The target is the putative bacterial ribosomal N-acetyltransferase YdaF.

Target sequence: MEIDTDIRLNSKRCSLRYIEESDIPYIFSASRYEGFTDGMLWSPPESEMQLVEPFKNNVKAWREGKGYCFTIETIEKADFLGRITIRKTDALGVWDIGFWIHPEHQGNGYMSEAVQLIIEFGFTQLKANAIQACYALWNKASQSVLRNNGFEFVKYLPEGFLKNGKWVEENLVELIAKKWLENTEQVQAMDAKRPHQWCKC

Starting nanobody (both chains are numbered sequentially): QVQLQESGGGLVQAGGSLRLSCAASGNIYFFNYMGWYRQAPGKEREFVAAIDNEGNTLYADSVKGRFTISRDNAKNTVYLQMNSLKPEDTAVYYCASGRRRYWGQGTQVTVSS

This is the structural model for those sequences.
């Protein structure tokens, strides 16, 4: 199945949309904050021009169905918030997610909303059997977001990735489709048991 | 489909040199770094050297000063230059990449005394 570049995934405050070259200055801006990429596989570019090739690679990956990179923005004003990507792994039906929020917008709950959207997209549109993520051991915010979205610990990765000549230690977490479906059915059953009379008060 | 293919192993006398190569193909997102591990018979696999896509390196203490890792990003290929080889360096050498620990099939290095 081919995913249309017109796709939008909406939560209460966030929209996930296809990437645009006009996003590059905001990505560059985020990379200027000290330590921003310490838990990520990419390193701060020296200029906006160095972000053009990654942009083209993401466009190609989308067209080929290998990875779907979304820009996170606010619904009301389309303010740039960050990025979230879901990509094929080498294990059949297993997808990997990575995400970040611009430092100026961190701590406002946007990432949790974006993760919920990408999870639903992965399971319902990509037909994923499982979605995985890695986070650096010191990254408590990512740990909390993933745990609160139902991801479960799989293994400790003492050699997660190499950054500036040193190992970054990570945890691998996973959410399987069966568990996500059960959680969705349980929430729907709970909502069906609650009357809607609160809205008339 | 990440594929890693090692080459360059063989038999060499102590004090000699070998150059190993590892060519990578597939989804390169998972290749933030590439490295070499080795396993001697009856021993656990151990880290040898790694290089990231910016050229930063890391070496096991046992090979520092004798082994040099390098990378050709245009070819997605990593090299291990092994100098001053010792019988203790005898092992199957594995190329490895990325968070998902993609492994090659291994290449035998045998150092005779």

Every structure and binding outcome described here is a computational prediction, not a measurement.

## Variant 1: D52→V

Against the target, D52→V makes for a much worse predicted binder than the starting design, our initial reference. In CDR2, D52 rests against the target's L162. Valine might seem a natural partner for leucine, yet the variant has no reliable binding pose. The aspartate may help shape its loop through polar interactions, though the contacts do not show this.

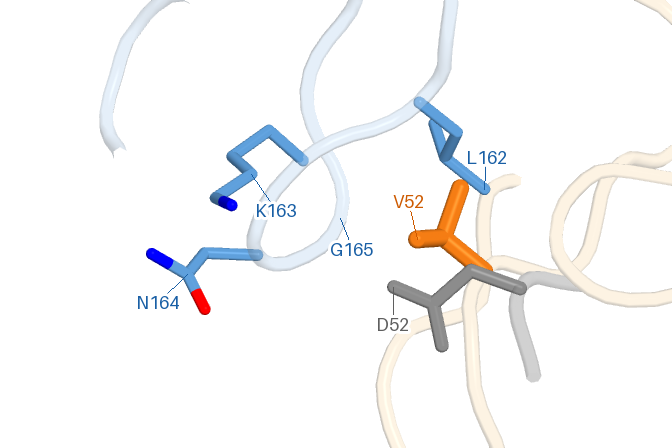
D52→V in superposition near target L162 and N164, with the old side chain gray, the new one orange and target residues blue. Throughout, dashed lines are the polar contacts of just the one model drawn; only those that persist from model to model count as bonds in the text.

## Variant 2: G98→T

Predicted binding rises with G98→T. This CDR3 glycine only grazes the target's G160, whereas threonine packs against target L41. The binder's N32 also gains a hydrogen bond to the backbone of target L162, and its R99 gains packing on target L157 and G160. Binder F30 and L58 lose contact with target T89 and L162, respectively.

Threonine probably fills a little space beside L41 and restricts a loop that glycine leaves flexible. This variant becomes the reference.

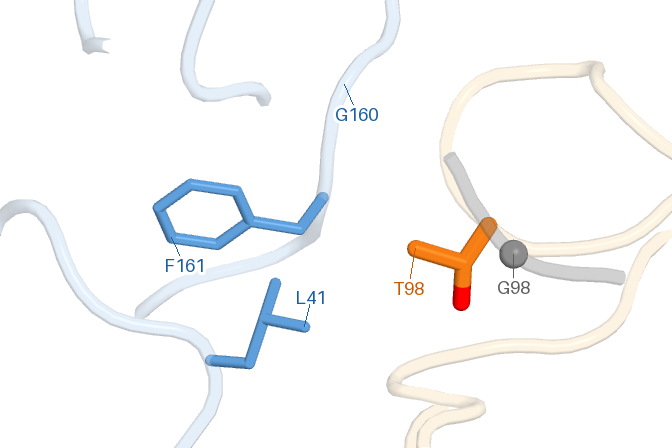
G98→T with target L41, G160 and F161.

## Variant 3: Y33→F

The modelled outcome of Y33→F is a large loss. In CDR1, Y33 lies against the target's F161, L162 and W167 and hydrogen-bonds to the backbone of target E159. Phenylalanine keeps the ring but lacks the hydroxyl, and no dependable pose emerges. A ring alone appears insufficient here, perhaps because the hydroxyl helps position it.

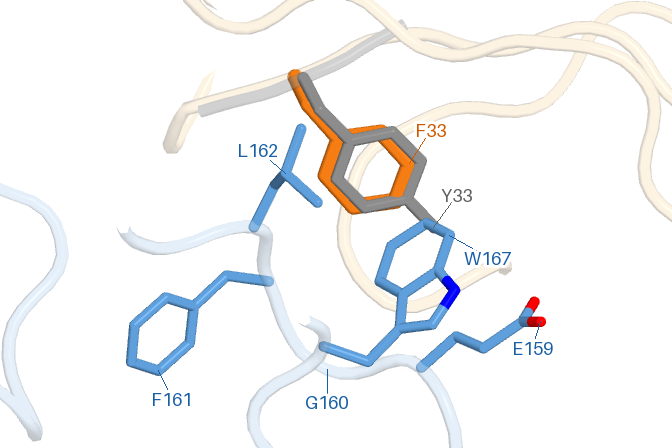
Y33→F with target E159, F161, L162 and W167.

## Variant 4: L58→Y

For L58→Y, the predicted verdict is a severely impaired binder. The CDR2 leucine packs against the target's W167. Tyrosine could in principle stack on tryptophan, but the model finds no convincing placement for this binder. The longer, rigid side chain may not fit where leucine does.

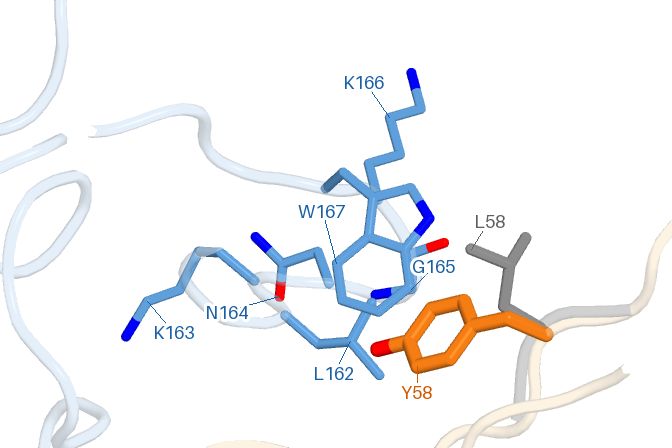
L58→Y in superposition near target L162, G165 and W167.

## Variant 5: L58→S

L58→S makes for a far weaker binder in the prediction. The nanobody adopts a different pose, in which S58 touches target L41 and hydrogen-bonds to the backbone of target L162 instead of packing on W167. A new hydrogen bond need not be a gain when the binder has moved to make it. With tyrosine also faring badly, this position seems to need a medium-sized hydrophobic side chain.

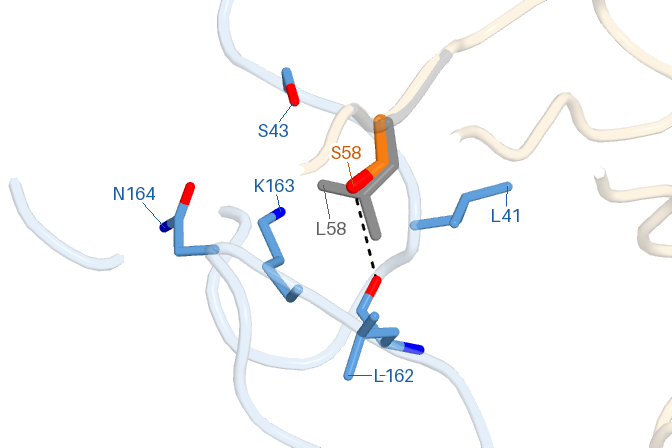
L58→S in superposition near target L41, S43 and L162.

## Variant 6: I51→A

Computed binding drops with I51→A. Both isoleucine and alanine make only glancing contact with the target's L162 from this CDR2 position, but the binder's N32 loses its packing on target F161. Isoleucine here commonly faces a nanobody's core, so shortening it may loosen the support beneath the binding loops.

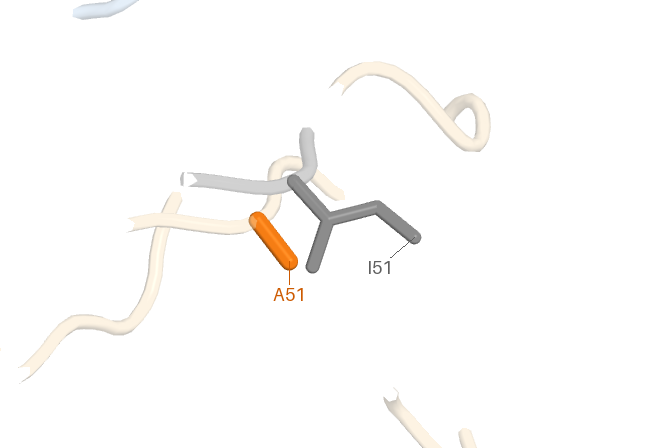
Close-up of I51→A, with no target residue near enough to be drawn.

## Variant 7: Y102→F

The result of Y102→F is a loss in predicted engagement. Either ring packs against the target's D90 from the end of CDR3, so the local contact does not explain the difference. Elsewhere, binder Y33 loses its hydrogen bond to the backbone of target E159, which may reflect a small change in how the binder sits.

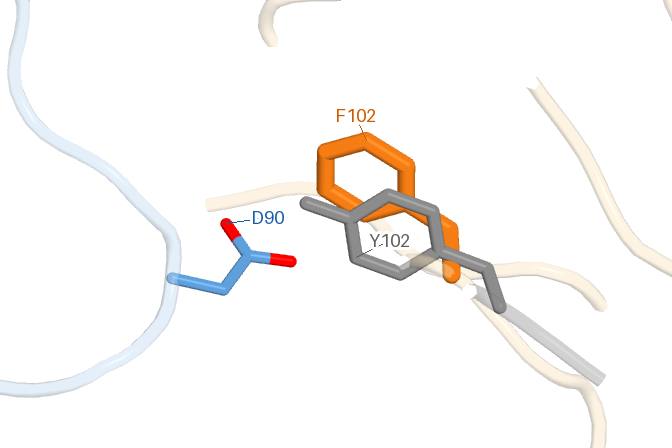
Y102→F with target D90.

## Variant 8: Y29→F

Y29→F is judged a greatly impaired binder by the model. In the reference this CDR1 tyrosine only brushes the target's R87, yet removing its hydroxyl leaves no trustworthy pose. Y29 does hydrogen-bond to R87 in the starting design, hinting at a polar role, but its present contact cannot account for so large an effect.

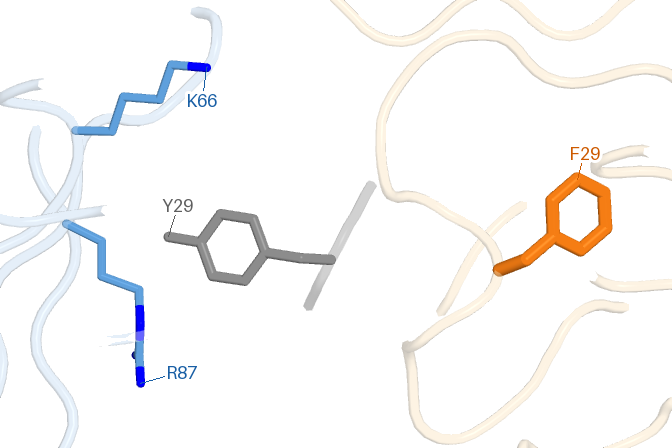
Y29→F in superposition near target K66 and R87.

## Variant 9: N32→K

With N32→K, we expect a much poorer binder. N32, in CDR1, hydrogen-bonds to the backbones of target L41 and L162 and packs on target L41 and F161. The lysine variant takes another pose, with K32 only skimming target D96 and C134. Asparagine's short amide can both donate and accept hydrogen bonds, and a long, charged donor probably cannot bridge the same two stretches of backbone.

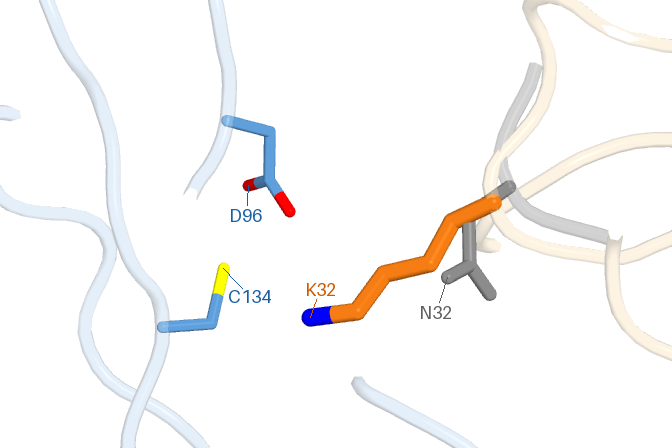
N32→K in superposition near target D96 and C134.

## Variant 10: R99→V

Predicted binding falls sharply with R99→V. In CDR3, R99 packs along the target's L41, C134, L157 and G160, makes a backbone-to-backbone hydrogen bond with G160, and forms a salt bridge with target E170. With valine, the binder has no reliable pose. Arginine appears to do two jobs, packing with its long stem and pairing with its charged tip, and valine has neither the reach nor the charge.

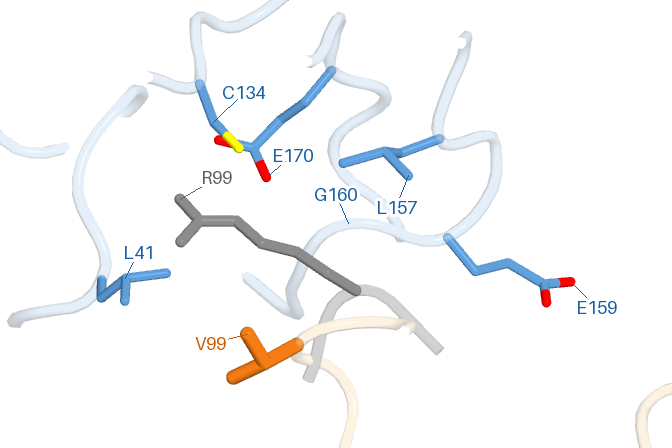
R99→V in superposition near target L41, C134, L157 and E170.

## Variant 11: R99→T

The computed outcome of R99→T is a heavy loss. Threonine is about the size of valine but carries a hydroxyl, and again no credible pose replaces the one in which arginine reaches target E170. Polarity alone evidently does not help. Since both substitutions remove length and charge together, we cannot say which matters more.

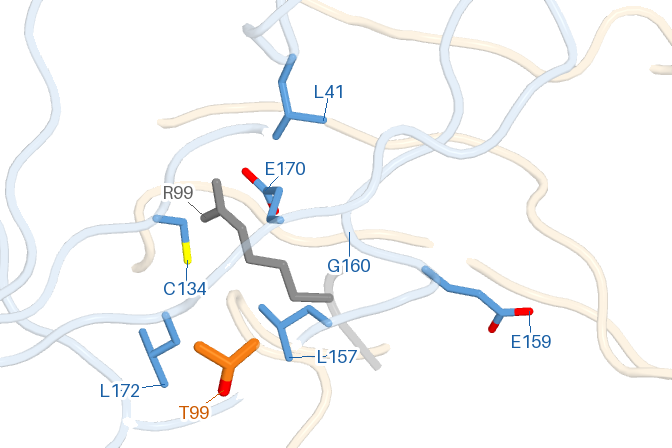
R99→T with target L41, C134, L157 and E170.

## Variant 12: R100→K

The predicted verdict on R100→K is an improved binder. In the reference, R100 of CDR3 forms a salt bridge with the target's E159, having paired with target D96 in the starting design. Lysine keeps the E159 bridge. Binder F30 gains packing on target R87, while binder A50 loses contact with target W167 and Y33 loses its hydrogen bond to the E159 backbone.

The slimmer lysine may let the interface settle differently, though these exchanges do not clearly explain the gain. They do suggest that Y33's hydrogen bond is not indispensable. The reference now carries G98→T/R100→K.

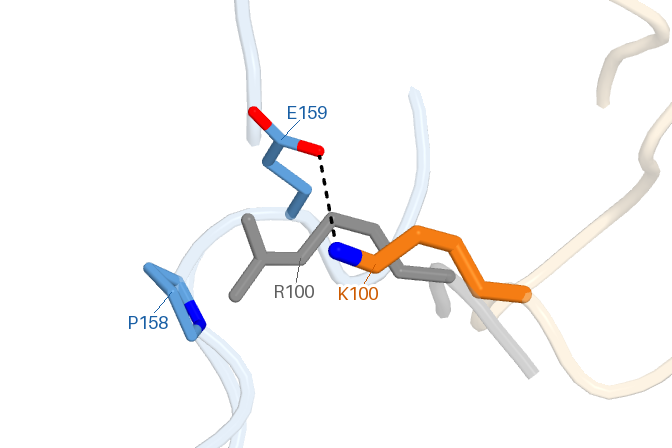
R100→K with target P158 and E159.

## Variant 13: Y29→F

On this new reference, Y29→F makes for a far worse predicted binder. Y29 now packs against the target's N57, A61 and R87, whereas F29 meets target K66 in a shifted pose. Binder Y33 and L58 gain contacts with target L41 and L162, respectively. However, Y33 leaves target W167, and binder N32 loses both its packing on target F161 and its hydrogen bond to the L162 backbone. Two backgrounds now suggest that the hydroxyl helps hold the ring in place.

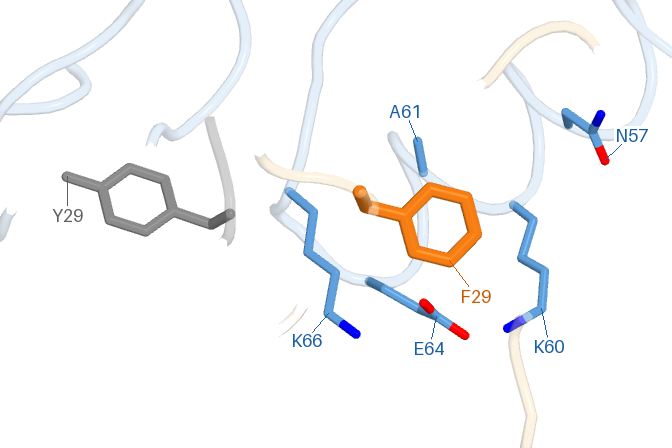
Y29→F in superposition near target N57, A61 and K66.

## Variant 14: T98→D

Modelled binding drops steeply with T98→D. Threonine packs on the target's L41, but aspartate finds no stable partner and the pose shifts. Binder Y33 gains a hydrogen bond to the backbone of target G160, and binder K100 packs on target E159. Meanwhile, binder Y29 and Y33 lose target N57 and L162, respectively, and binder N32 loses its hydrogen bond to the L41 backbone. A carboxylate is costly to bury beside leucine, which probably explains why threonine, with its methyl group, suits this spot better.

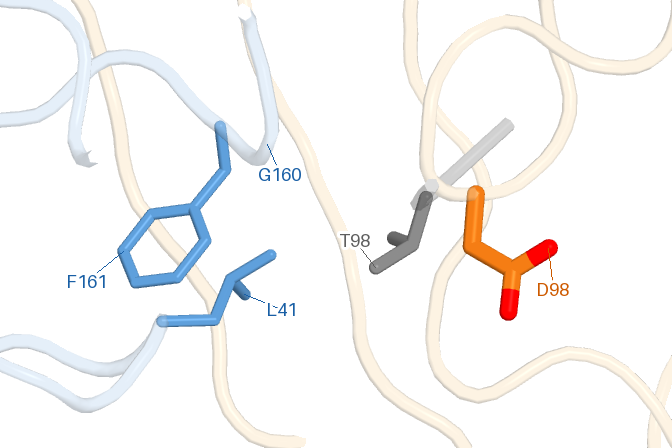
T98→D with target L41, G160 and F161.

## Variant 15: Y29→Q

The outcome of Y29→Q is a predicted loss, though a smaller one than with phenylalanine. Glutamine makes no lasting contact where tyrosine packs against target N57, A61 and R87. Neither a bare ring nor a flexible polar chain replaces tyrosine, so the site appears to favor a ring with a polar tip.

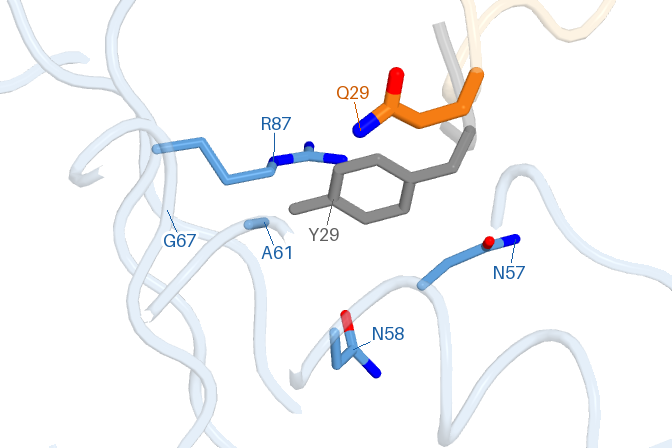
Y29→Q with target N57, A61 and R87.

## Variant 16: R101→Y

For R101→Y, the computed verdict is a badly impaired binder. In the reference, R101 of CDR3 forms a salt bridge with target D96 and a hydrogen bond with target Q132. Tyrosine makes neither and only grazes target C134 and L172. Binder V2 gains packing on target D90, but binder Y29 and E54 lose theirs on target N57 and S43, respectively. Removing the charge pair probably releases an anchor that steadies the wider interface.

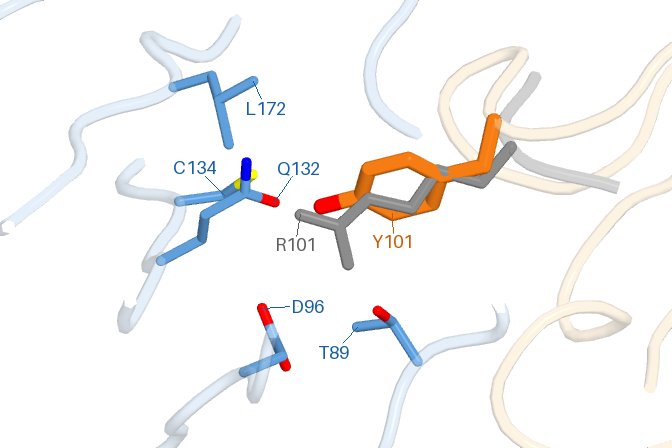
R101→Y with target D96, Q132, C134 and L172.

## What this target wants from a binder

The best design is variant 12, carrying G98→T/R100→K. It is predicted to bind far better than the starting design, with a confidently modelled interface.

Final sequence: QVQLQESGGGLVQAGGSLRLSCAASGNIYFFNYMGWYRQAPGKEREFVAAIDNEGNTLYADSVKGRFTISRDNAKNTVYLQMNSLKPEDTAVYYCASTRKRYWGQGTQVTVSS

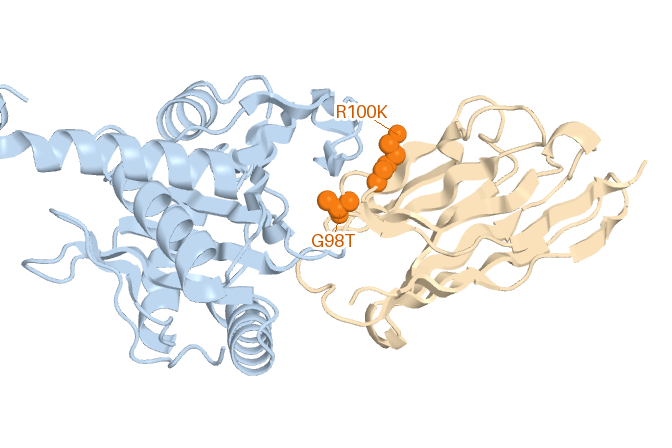
The final complex, with the target pale blue, the binder pale orange and the side chains that differ from the start as orange spheres.

The predictions favor a positively charged CDR3 facing the target's acidic residues: R99 reaching target E170 across a hydrophobic surface, K100 pairing with target E159, and R101 meeting target D96 and Q132. Just before them, a small, uncharged threonine at 98 suits target L41.

In CDR1, they favor the short amide of N32 between the backbones of target L41 and L162, Y33 against target F161, L162 and W167, and Y29 against target N57, A61 and R87. Binder L58 supplies medium-sized hydrophobic packing on target W167, while I51, D52 and Y102 are best retained for reasons the contacts leave unclear.

The models disfavor removing the hydroxyl from tyrosine 29, 33 or 102, introducing charge at 32 or 98, replacing arginine 99 or 101 with the neutral residues tried, and putting a much larger or smaller polar residue at 58.